# A minibinder on the loops and strands of L-threonylcarbamoyladenylate synthase

The binder covers a surface made largely of loops, with neighboring strands and a little helix, on L-threonylcarbamoyladenylate synthase from a Candidatus Rokubacteria bacterium. No experimental measurements enter this account; every structure and binding effect is a computational prediction.

Target sequence: MARRSPPRWKTARGASPTSSSRAADEAVATAVVRVDPVAPDERVLGEAARVLRRGGLVAFPTETFYGLGAAALDRGAVRRVFEVKDRPASMPLLVLVDSETMVRRVASDIPARARELMARHWPGALTLVLRAAAGVPAELTSGTGTVGVRLPAHATARALVRALGAPVTAPSANPTGAEPPTTAGAVLAHFGDALDLVLDGGPTPGGAASTVVDVTVDPPRVIRQGAITLGS

Starting binder: MIFSIEEYTFPEFLSDGEVYNLIKDLAEEIAKTGGFEKLKEEVEKIDNPLKKHFFEWVAKKVEKRLEELRRRQ

In silico complex, binder last:
């Protein structure tokens, strides 16, 4: 089975200038792989997880838009997300998790009110802003000391996080300020060959982004109103 | 009918769709009514560093879009 290898500048090589410049000169086309959005193939997810572990960027479907994934605890990969999106450093990245156990990889504290919201709304379109753990890259948090976390409802998104075994970034897969994509084709139109892999799970429904709640304060504060209304 | 920066408590958490619409709507309003220099003045007054950085970035995107609109004339 032939696989497209990543460019040399994406490998865990030493800081040789020759290796870095040659990898950039030999840019590789973005791979596009179909995935069943309900029952994603474990081999496809395994390949996507391998790309993420090597600092690569993977676009994947979610319950709203296509997301742009990097291993959230990999500072170099996080920087790549900001670069390809032209994302202002002041806009923190939110991350996807597969469990409360994984939340503890990115959060230093989970208040009781946060656990109540998780139990009620997760899996789903609720993002909780928590105090960041020491290992979370400052670029991901925009230096705020907090991290937004969500357990996604979309089967492919959840399975990708599980396959990596670590949190995955999930801003929408578009340059910041451009229209968020609902198809793999729109992702490719935005990025050309700047990504390593696109998981094509078919069209997503678009719609409102997740509701964002700051649980570092008491009472919790809604900081972005999305699909979930908490007062009901 | 100029939107107010003060209405954006947490602009750094806007979704990408909201950011897209913010830039588009603000550029269209300024193209009709002027006020790009006033926008820059309001951004300079922002105390919160993340909010200020975000709106400095927005102002640059708005300026670029205004230049594109002028080329069409």
């Amino acid at each position: 089975m032939a696989r497209r290898s990543p460019p040399r500048w994406k490998t865990a090589r030493g800081a040789s200038p020759t290796s870095s410049s040659r990898a950039a000169d030999e840019a590789v086309a973005t791979a596009v792989v179909r995935v069943d959005p309900v029952a994603p193939d474990e081999r496809v997810l395994g390949e996507a997880a391998r790309v993420l572990r090597r600092g690569g960027l993977v676009a994947f479907p979610t319950e709203t838009f296509y997301g742009l994934g990097a291993a959230a605890l990999d500072r170099g990969a996080v920087r790549r997300v900001f670069e390809v999106k032209d994302r202002p450093a002041s806009m923190p990245l939110l991350v996807l998790v597969d469990s409360e156990t994984m939340v503890r990889r990115v959060a230093s504290d989970i208040p009781a009110r946060a656990r109540e919201l998780m139990a009620r709304h997760w899996p789903g379109a609720l993002t909780l802003v928590l105090r960041a753990a020491a290992g979370v890259p400052a670029e991901l948090t925009s230096g705020t000391g907090t991290v937004g976390v969500r357990l996604p409802a979309h089967a492919t998104a959840r399975a990708l996080v599980r396959a990596l075994g670590a949190p995955v970034t999930a801003p929408s897969a578009n340059p910041t300020g451009a229209e968020p994509p609902t198809t793999a084709g729109a992702v490719l139109a935005h990025f050309g060959d700047a990504l390593d892999l696109v998981l094509d799970g078919g069209p997503t429904p678009g719609g409102a982004a997740s509701t964002v709640v700051d649980v570092t304060v008491d009472p919790p504060r809604v900081i972005r109103q999305g699909a979930i209304t908490l007062g009901s | 009918m100029i939107f107010s920066i003060e209405e954006y408590t947490f602009p750094e958490f806007l979704s990408d769709g909201e950011v897209y619409n913010l830039i588009k709507d603000l550029a269209e309003e300024i193209a009709k009514t002027g006020g790009f220099e006033k926008l820059k003045e309001e951004v300079e007054k922002i105390d919160n560093p993340l909010k200020k950085h975000f709106f400095e970035w927005v102002a640059k995107k708005v300026e670029k879009r205004l230049e594109e609109l002028r080329r069409r004339q």

The binder meets the target through an early loop and helices 1 and 3. Residues numbered up to 73 below belong to the binder, and all higher numbers to the target. Each step is compared with the parent sequence, the best design so far.

## Step 1. S15N+I23G+K61Y

Checked in silico, S15N+I23G+K61Y looks like a large downgrade. Loop residue S15 and helix 1 residue I23 only graze the target in the parent, while K61 in helix 3 forms a salt bridge with target D86. The variant has no reliable pose. Removing that charge or loosening a helix with glycine could each be responsible.

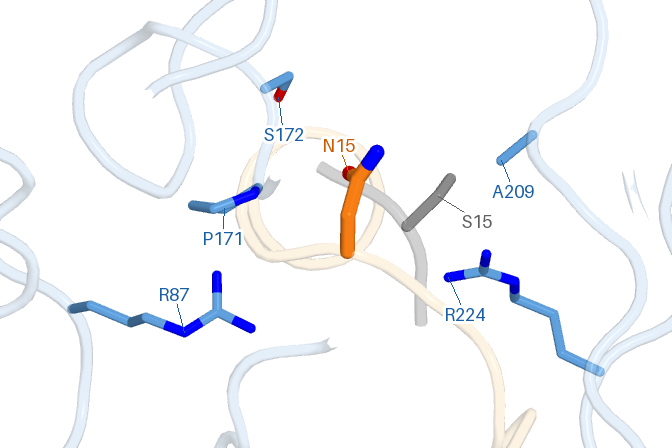
S15N, overlaid on the parent's pose near target R87, S172, A209 and R224, with the old side chain gray, the new one orange and target residues blue. Throughout, dashed lines are the polar contacts of just the one model drawn; some don't hold up in repeat predictions, and the text doesn't count them.

## Step 2. E12F+E18L+F54Y

Owing to E12F+E18L+F54Y, the predicted complex weakens. In the loop, F12 keeps target P92 and reaches T146, V147 and G148. Position 18 in helix 1 still only brushes R224. In helix 3, Y54 retains the backbone hydrogen bond to S90 but loses packing on M91, which may outweigh the added loop contacts.

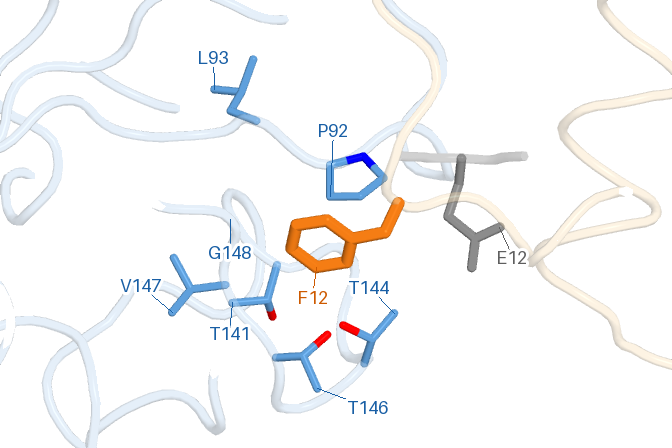
E12F near target P92, T146, V147 and G148, with the parent overlaid on the new pose.

## Step 3. D16T

With D16T on the binder, predicted affinity falls far below the parent's. D16, in helix 1, forms salt bridges with target K85 and R87 and hydrogen-bonds to S172. Threonine preserves the S172 contacts but neither salt bridge, suggesting that the negative charge is what matters most.

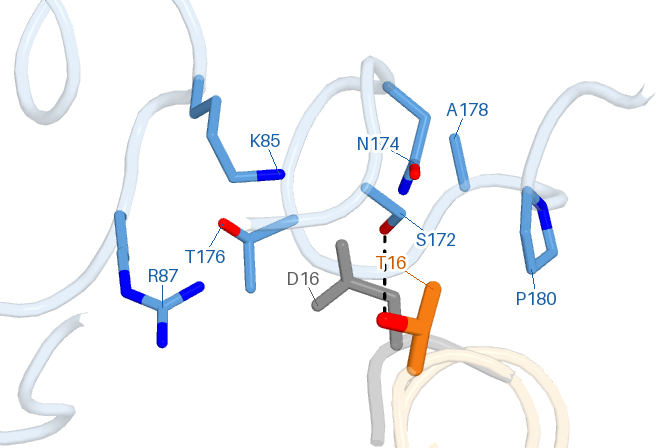
D16T beside target K85, R87 and S172.

## Step 4. F13Q+L14Y+V19S

Binding is modeled for F13Q+L14Y+V19S, which hurts it severely. In the parent, loop residue F13 lies against target P92, L94, V129 and I223, L14 makes only glancing contact, and V19 in helix 1 rests on M91. No dependable pose emerges. Polar groups at 13 and 19 probably suit these nonpolar partners poorly, though no change is isolated.

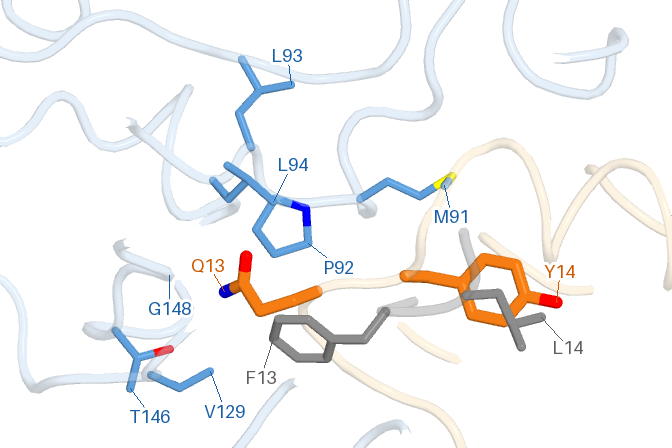
F13Q and L14Y near target M91, P92, L94 and V129.

## Step 5. F13W

When F13W is modeled, the complex is strongly destabilized. The parent's phenyl ring occupies a hydrophobic patch while its backbone hydrogen-bonds to target R224; tryptophan yields no trustworthy pose. Since both residues are aromatic, the site appears selective for size and shape.

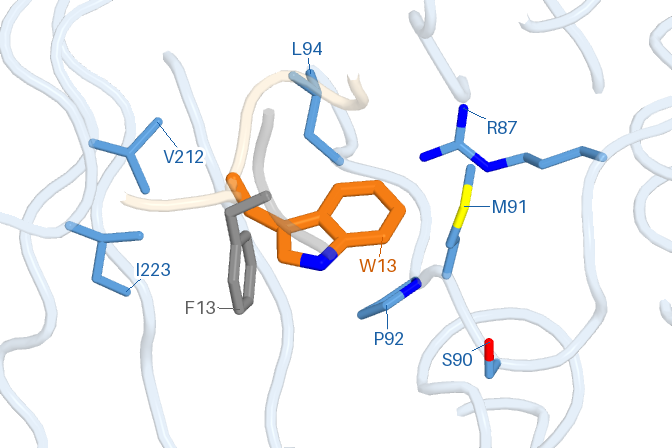
F13W among target P92, L94, V212 and I223.

## Step 6. F10N

As for F10N, predicted binding is essentially unaffected. Loop residue F10 touches target R221 and I223, whereas asparagine keeps only I223. The ring seems dispensable here, and the parent sequence stays.

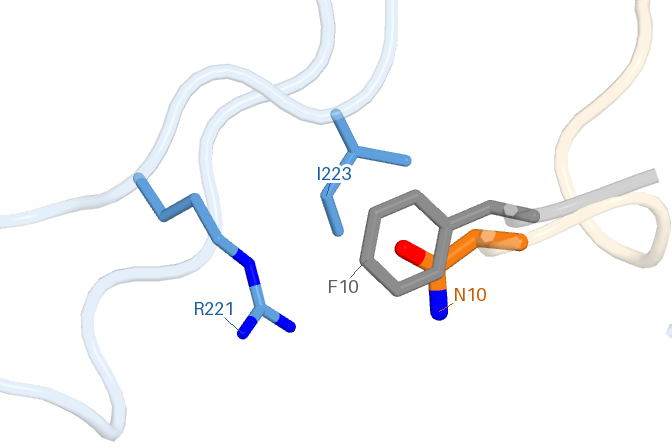
F10N beside target R221 and I223.

## Step 7. F10A+E18R+L50A

In silico, F10A+E18R+L50A looks like a downgrade. A10 scarcely reaches target I223, A50 in helix 3 gives up leucine's packing on S90, and F13 slips off P92. R18 remains at the margin of R224, now with a like charge. Thinner packing and repulsion are both plausible causes.

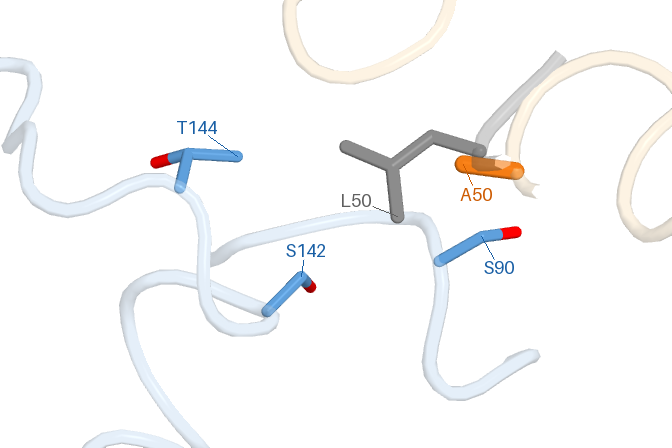
L50A near target S90, S142 and T144.

## Step 8. D16L

With D16L, the modeled complex weakens greatly. Leucine approximates aspartate's shape but cannot pair with target K85 and R87 or offer a side-chain hydrogen bond to S172, and no convincing pose results. Together with D16T, this points to a need for carboxylate.

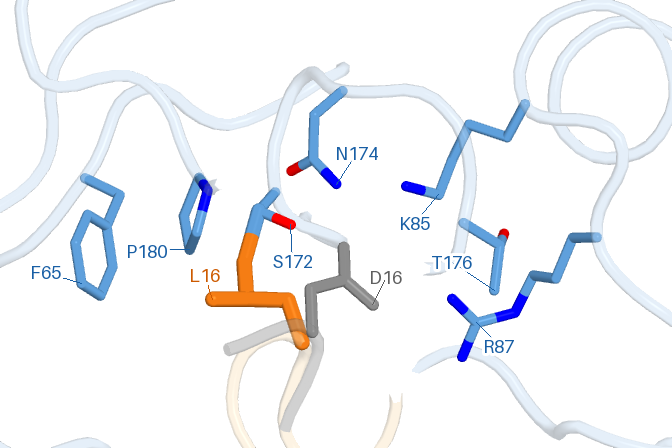
D16L near target K85, R87 and S172.

## Step 9. W57Y

The W57Y variant has lower predicted affinity than the parent. W57, in helix 3, spans target P88 and T176, while tyrosine holds only P88. Its hydroxyl may be awkward to accommodate between these loops.

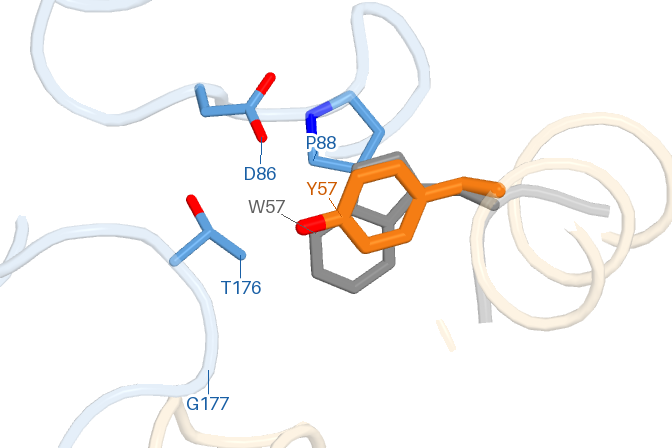
W57Y near target P88 and T176.

## Step 10. W57F

Binding is computed for W57F, which helps it. Phenylalanine touches target P88 and T176 just as tryptophan does, and F13 loses P92, so the contacts alone do not explain the gain. A compact ring with no polar group may fit better than either tryptophan or tyrosine. W57F joins the parent sequence, in which E18 now forms a salt bridge with R224.

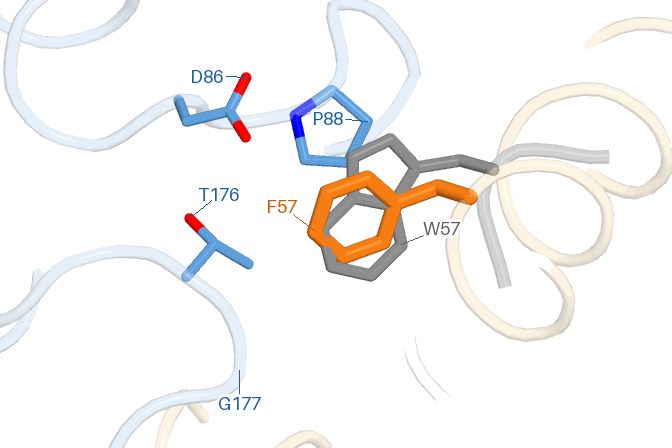
W57F near target P88 and T176.

## Step 11. F57N

Modeling F57N leaves the complex greatly destabilized. Asparagine keeps target P88 but not T176. K61 picks up T176 and a hydrogen bond to the D86 backbone, yet the E18–R224 salt bridge and the H53–S90 hydrogen bond disappear. The ring probably helps seat the wider interface.

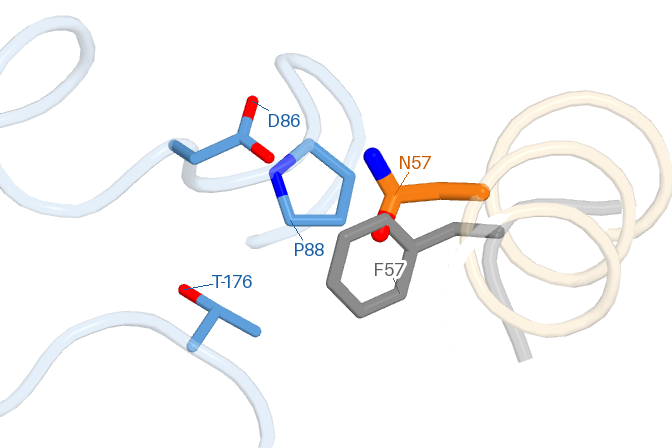
F57N near target D86, P88 and T176.

## Step 12. E18K+V19A+Y20I

In the case of E18K+V19A+Y20I, predicted binding suffers badly. These helix 1 changes reverse the charge facing target R224, shorten the side chain on M91 and remove the ring lying along G177 to P180. The pose becomes uncertain, and the cost cannot be divided among them.

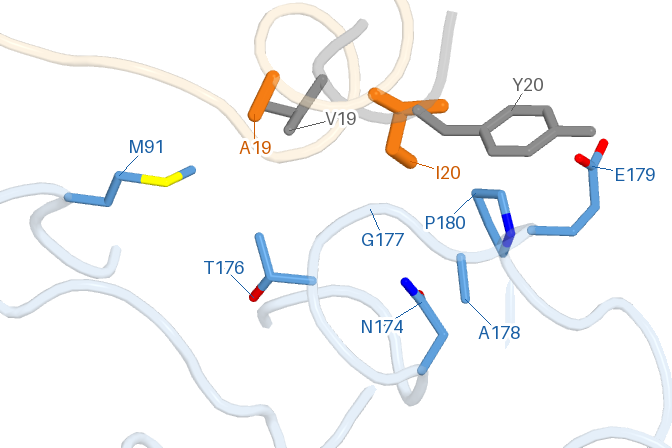
Y20I and V19A near target M91 and the G177 to P180 loop.

## Step 13. E18Y+Y20K+K61N

Checked computationally, E18Y+Y20K+K61N looks like a major downgrade. Y18 and N61 make no lasting contact, forfeiting the salt bridges to target R224 and D86. K20 pairs with E179 but covers less of that loop than tyrosine. D16 trades some of its hold on S172 for a hydrogen bond to N174, and F13 gains packing on P92 and L94. The new interactions apparently fail to repay the losses.

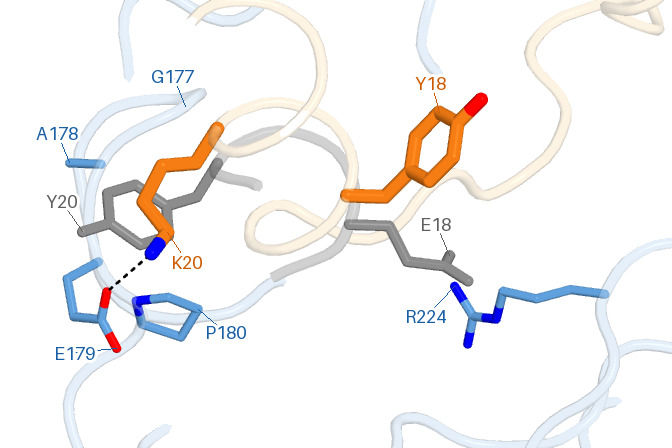
Y20K and E18Y near target G177, E179 and R224.

## Step 14. E12S+F54N+F57A

Owing to E12S+F54N+F57A, the predicted complex weakens sharply. In the parent these positions rest on target P92, M91, and P88 with T176, respectively. The variant finds no settled pose, plausibly because helix 3 loses both of these rings at once.

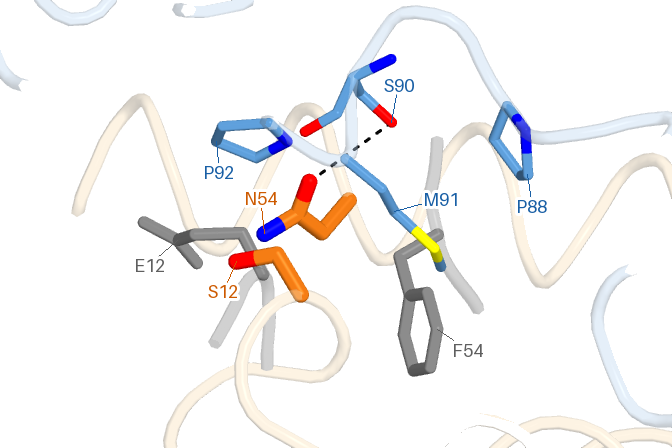
F54N and E12S near target S90, M91 and P92.

## Step 15. P11A

With P11A on the binder, computed affinity decreases. Proline has no persistent target contact, and alanine only skims S90 and M91, so contacts offer little explanation. Proline's rigidity may prearrange the loop carrying F13.

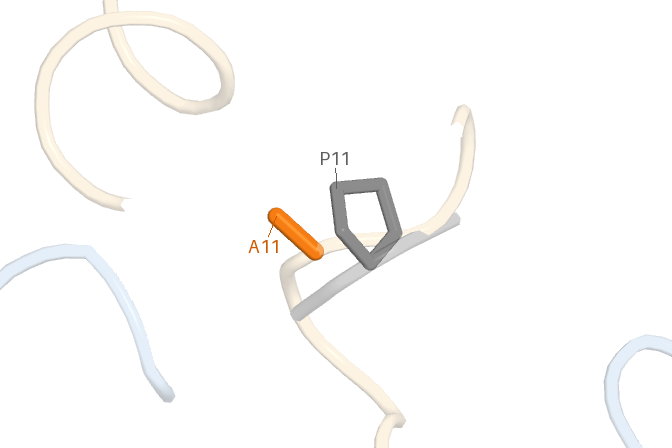
P11A, with no target residue near enough to be drawn.

## Step 16. E12N+E18Q+H53E

Binding is modeled for E12N+E18Q+H53E, which improves it. N12 moves from target P92 to M91, and Q18 replaces the R224 salt bridge with packing. In helix 3, E53 keeps histidine's contact with P88 and hydrogen bond to S90, and adds hydrogen bonds to the backbone of A89 and S90. P11 reaches T144, F13 regains P92, and the backbone hydrogen bond to S90 passes from F54 to L50.

A carboxylate is a good acceptor for exposed loop amides, making E53 a plausible contributor, but it is not tested alone. All three changes join the parent sequence.

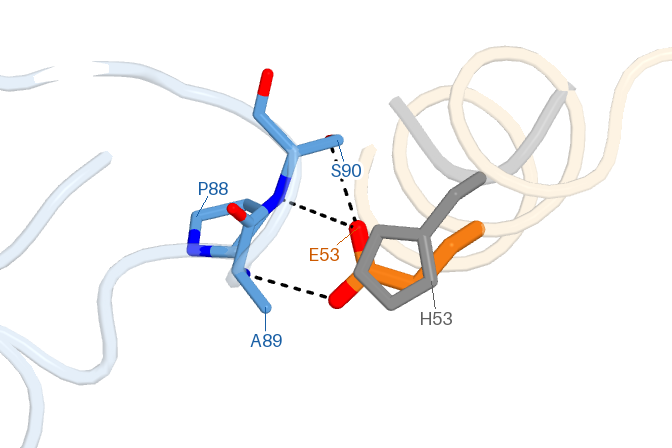
H53E beside target P88, A89 and S90.

## Step 17. F54N

When F54N is modeled alone, the complex is destabilized. Asparagine still touches target M91 and gains packing and a hydrogen bond on S90, while F10 picks up I223 and N12 picks up P92. However, the P11–T144, L50–S90 backbone and E53–P88 contacts are lost. Phenylalanine likely provides a better nonpolar fit against methionine.

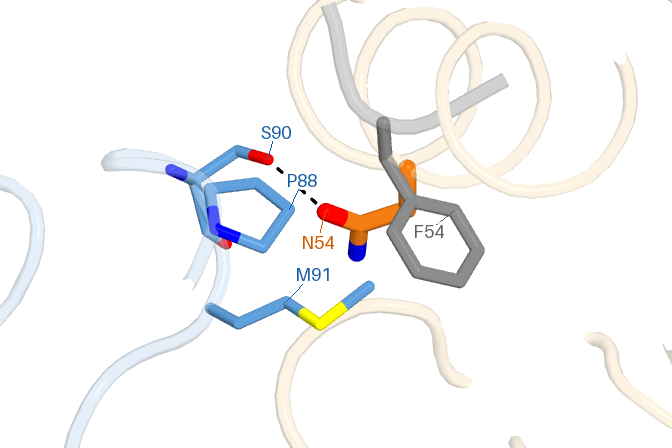
F54N near target P88, S90 and M91.

## Step 18. Q18F+E53Q+F57W

As for Q18F+E53Q+F57W, predicted binding suffers greatly. F18 leaves target R224, and Q53 merely rests on S90 without glutamate's hydrogen bonds. W57 keeps P88 and T176, but D16 and L50 lose hydrogen bonds involving backbone, and V19 leaves M91. The result fits the earlier preference for F57 and a role for E53, without isolating either.

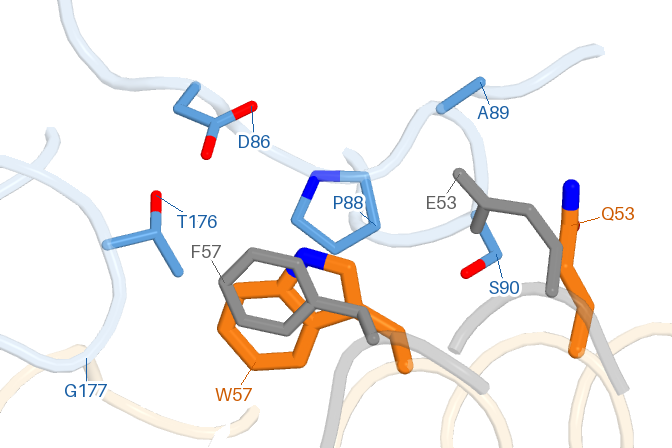
F57W and E53Q near target P88, A89, S90 and T176.

## The resulting design

The best design is that of step 16, carrying E12N+E18Q+H53E+W57F. It is predicted to bind far better than the starting binder, with a confidently modeled interface.

Final binder: MIFSIEEYTFPNFLSDGQVYNLIKDLAEEIAKTGGFEKLKEEVEKIDNPLKKEFFEFVAKKVEKRLEELRRRQ

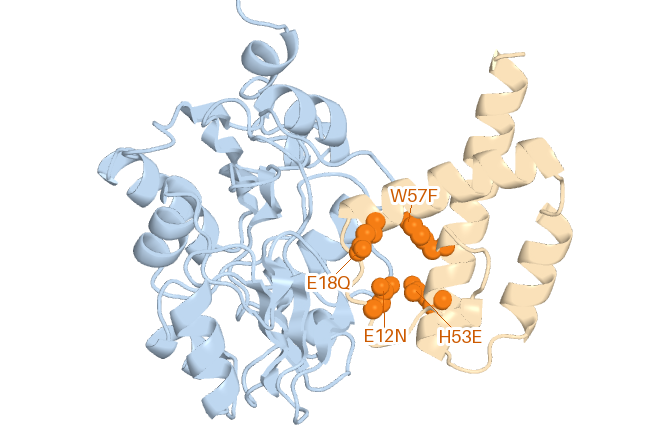
The whole final complex, with the target pale blue, the binder pale orange and side chains that differ from the start as orange spheres.

## What this target wants

The predictions favor a carboxylate at binder position 16, facing target K85, R87 and S172, and phenylalanine at 13, on the patch formed by P92, L94, V129, V212 and I223. Helix 3 does best with phenylalanine at 54, against M91, and at 57, across P88 and T176. Proline is preferred at 11, while position 10 tolerates asparagine.

Support for the other positions comes only from combined changes. It favors E53 accepting hydrogen bonds from A89 and S90, the amides N12 and Q18, nonpolar V19 and L50 on M91 and S90, Y20 along G177 to E179, and K61 paired with D86.

The models argue against neutralizing position 16, enlarging the ring at 13, or placing polar side chains at 54 and 57. A new hydrogen bond or salt bridge appears to be worth little when established contacts are lost in making it.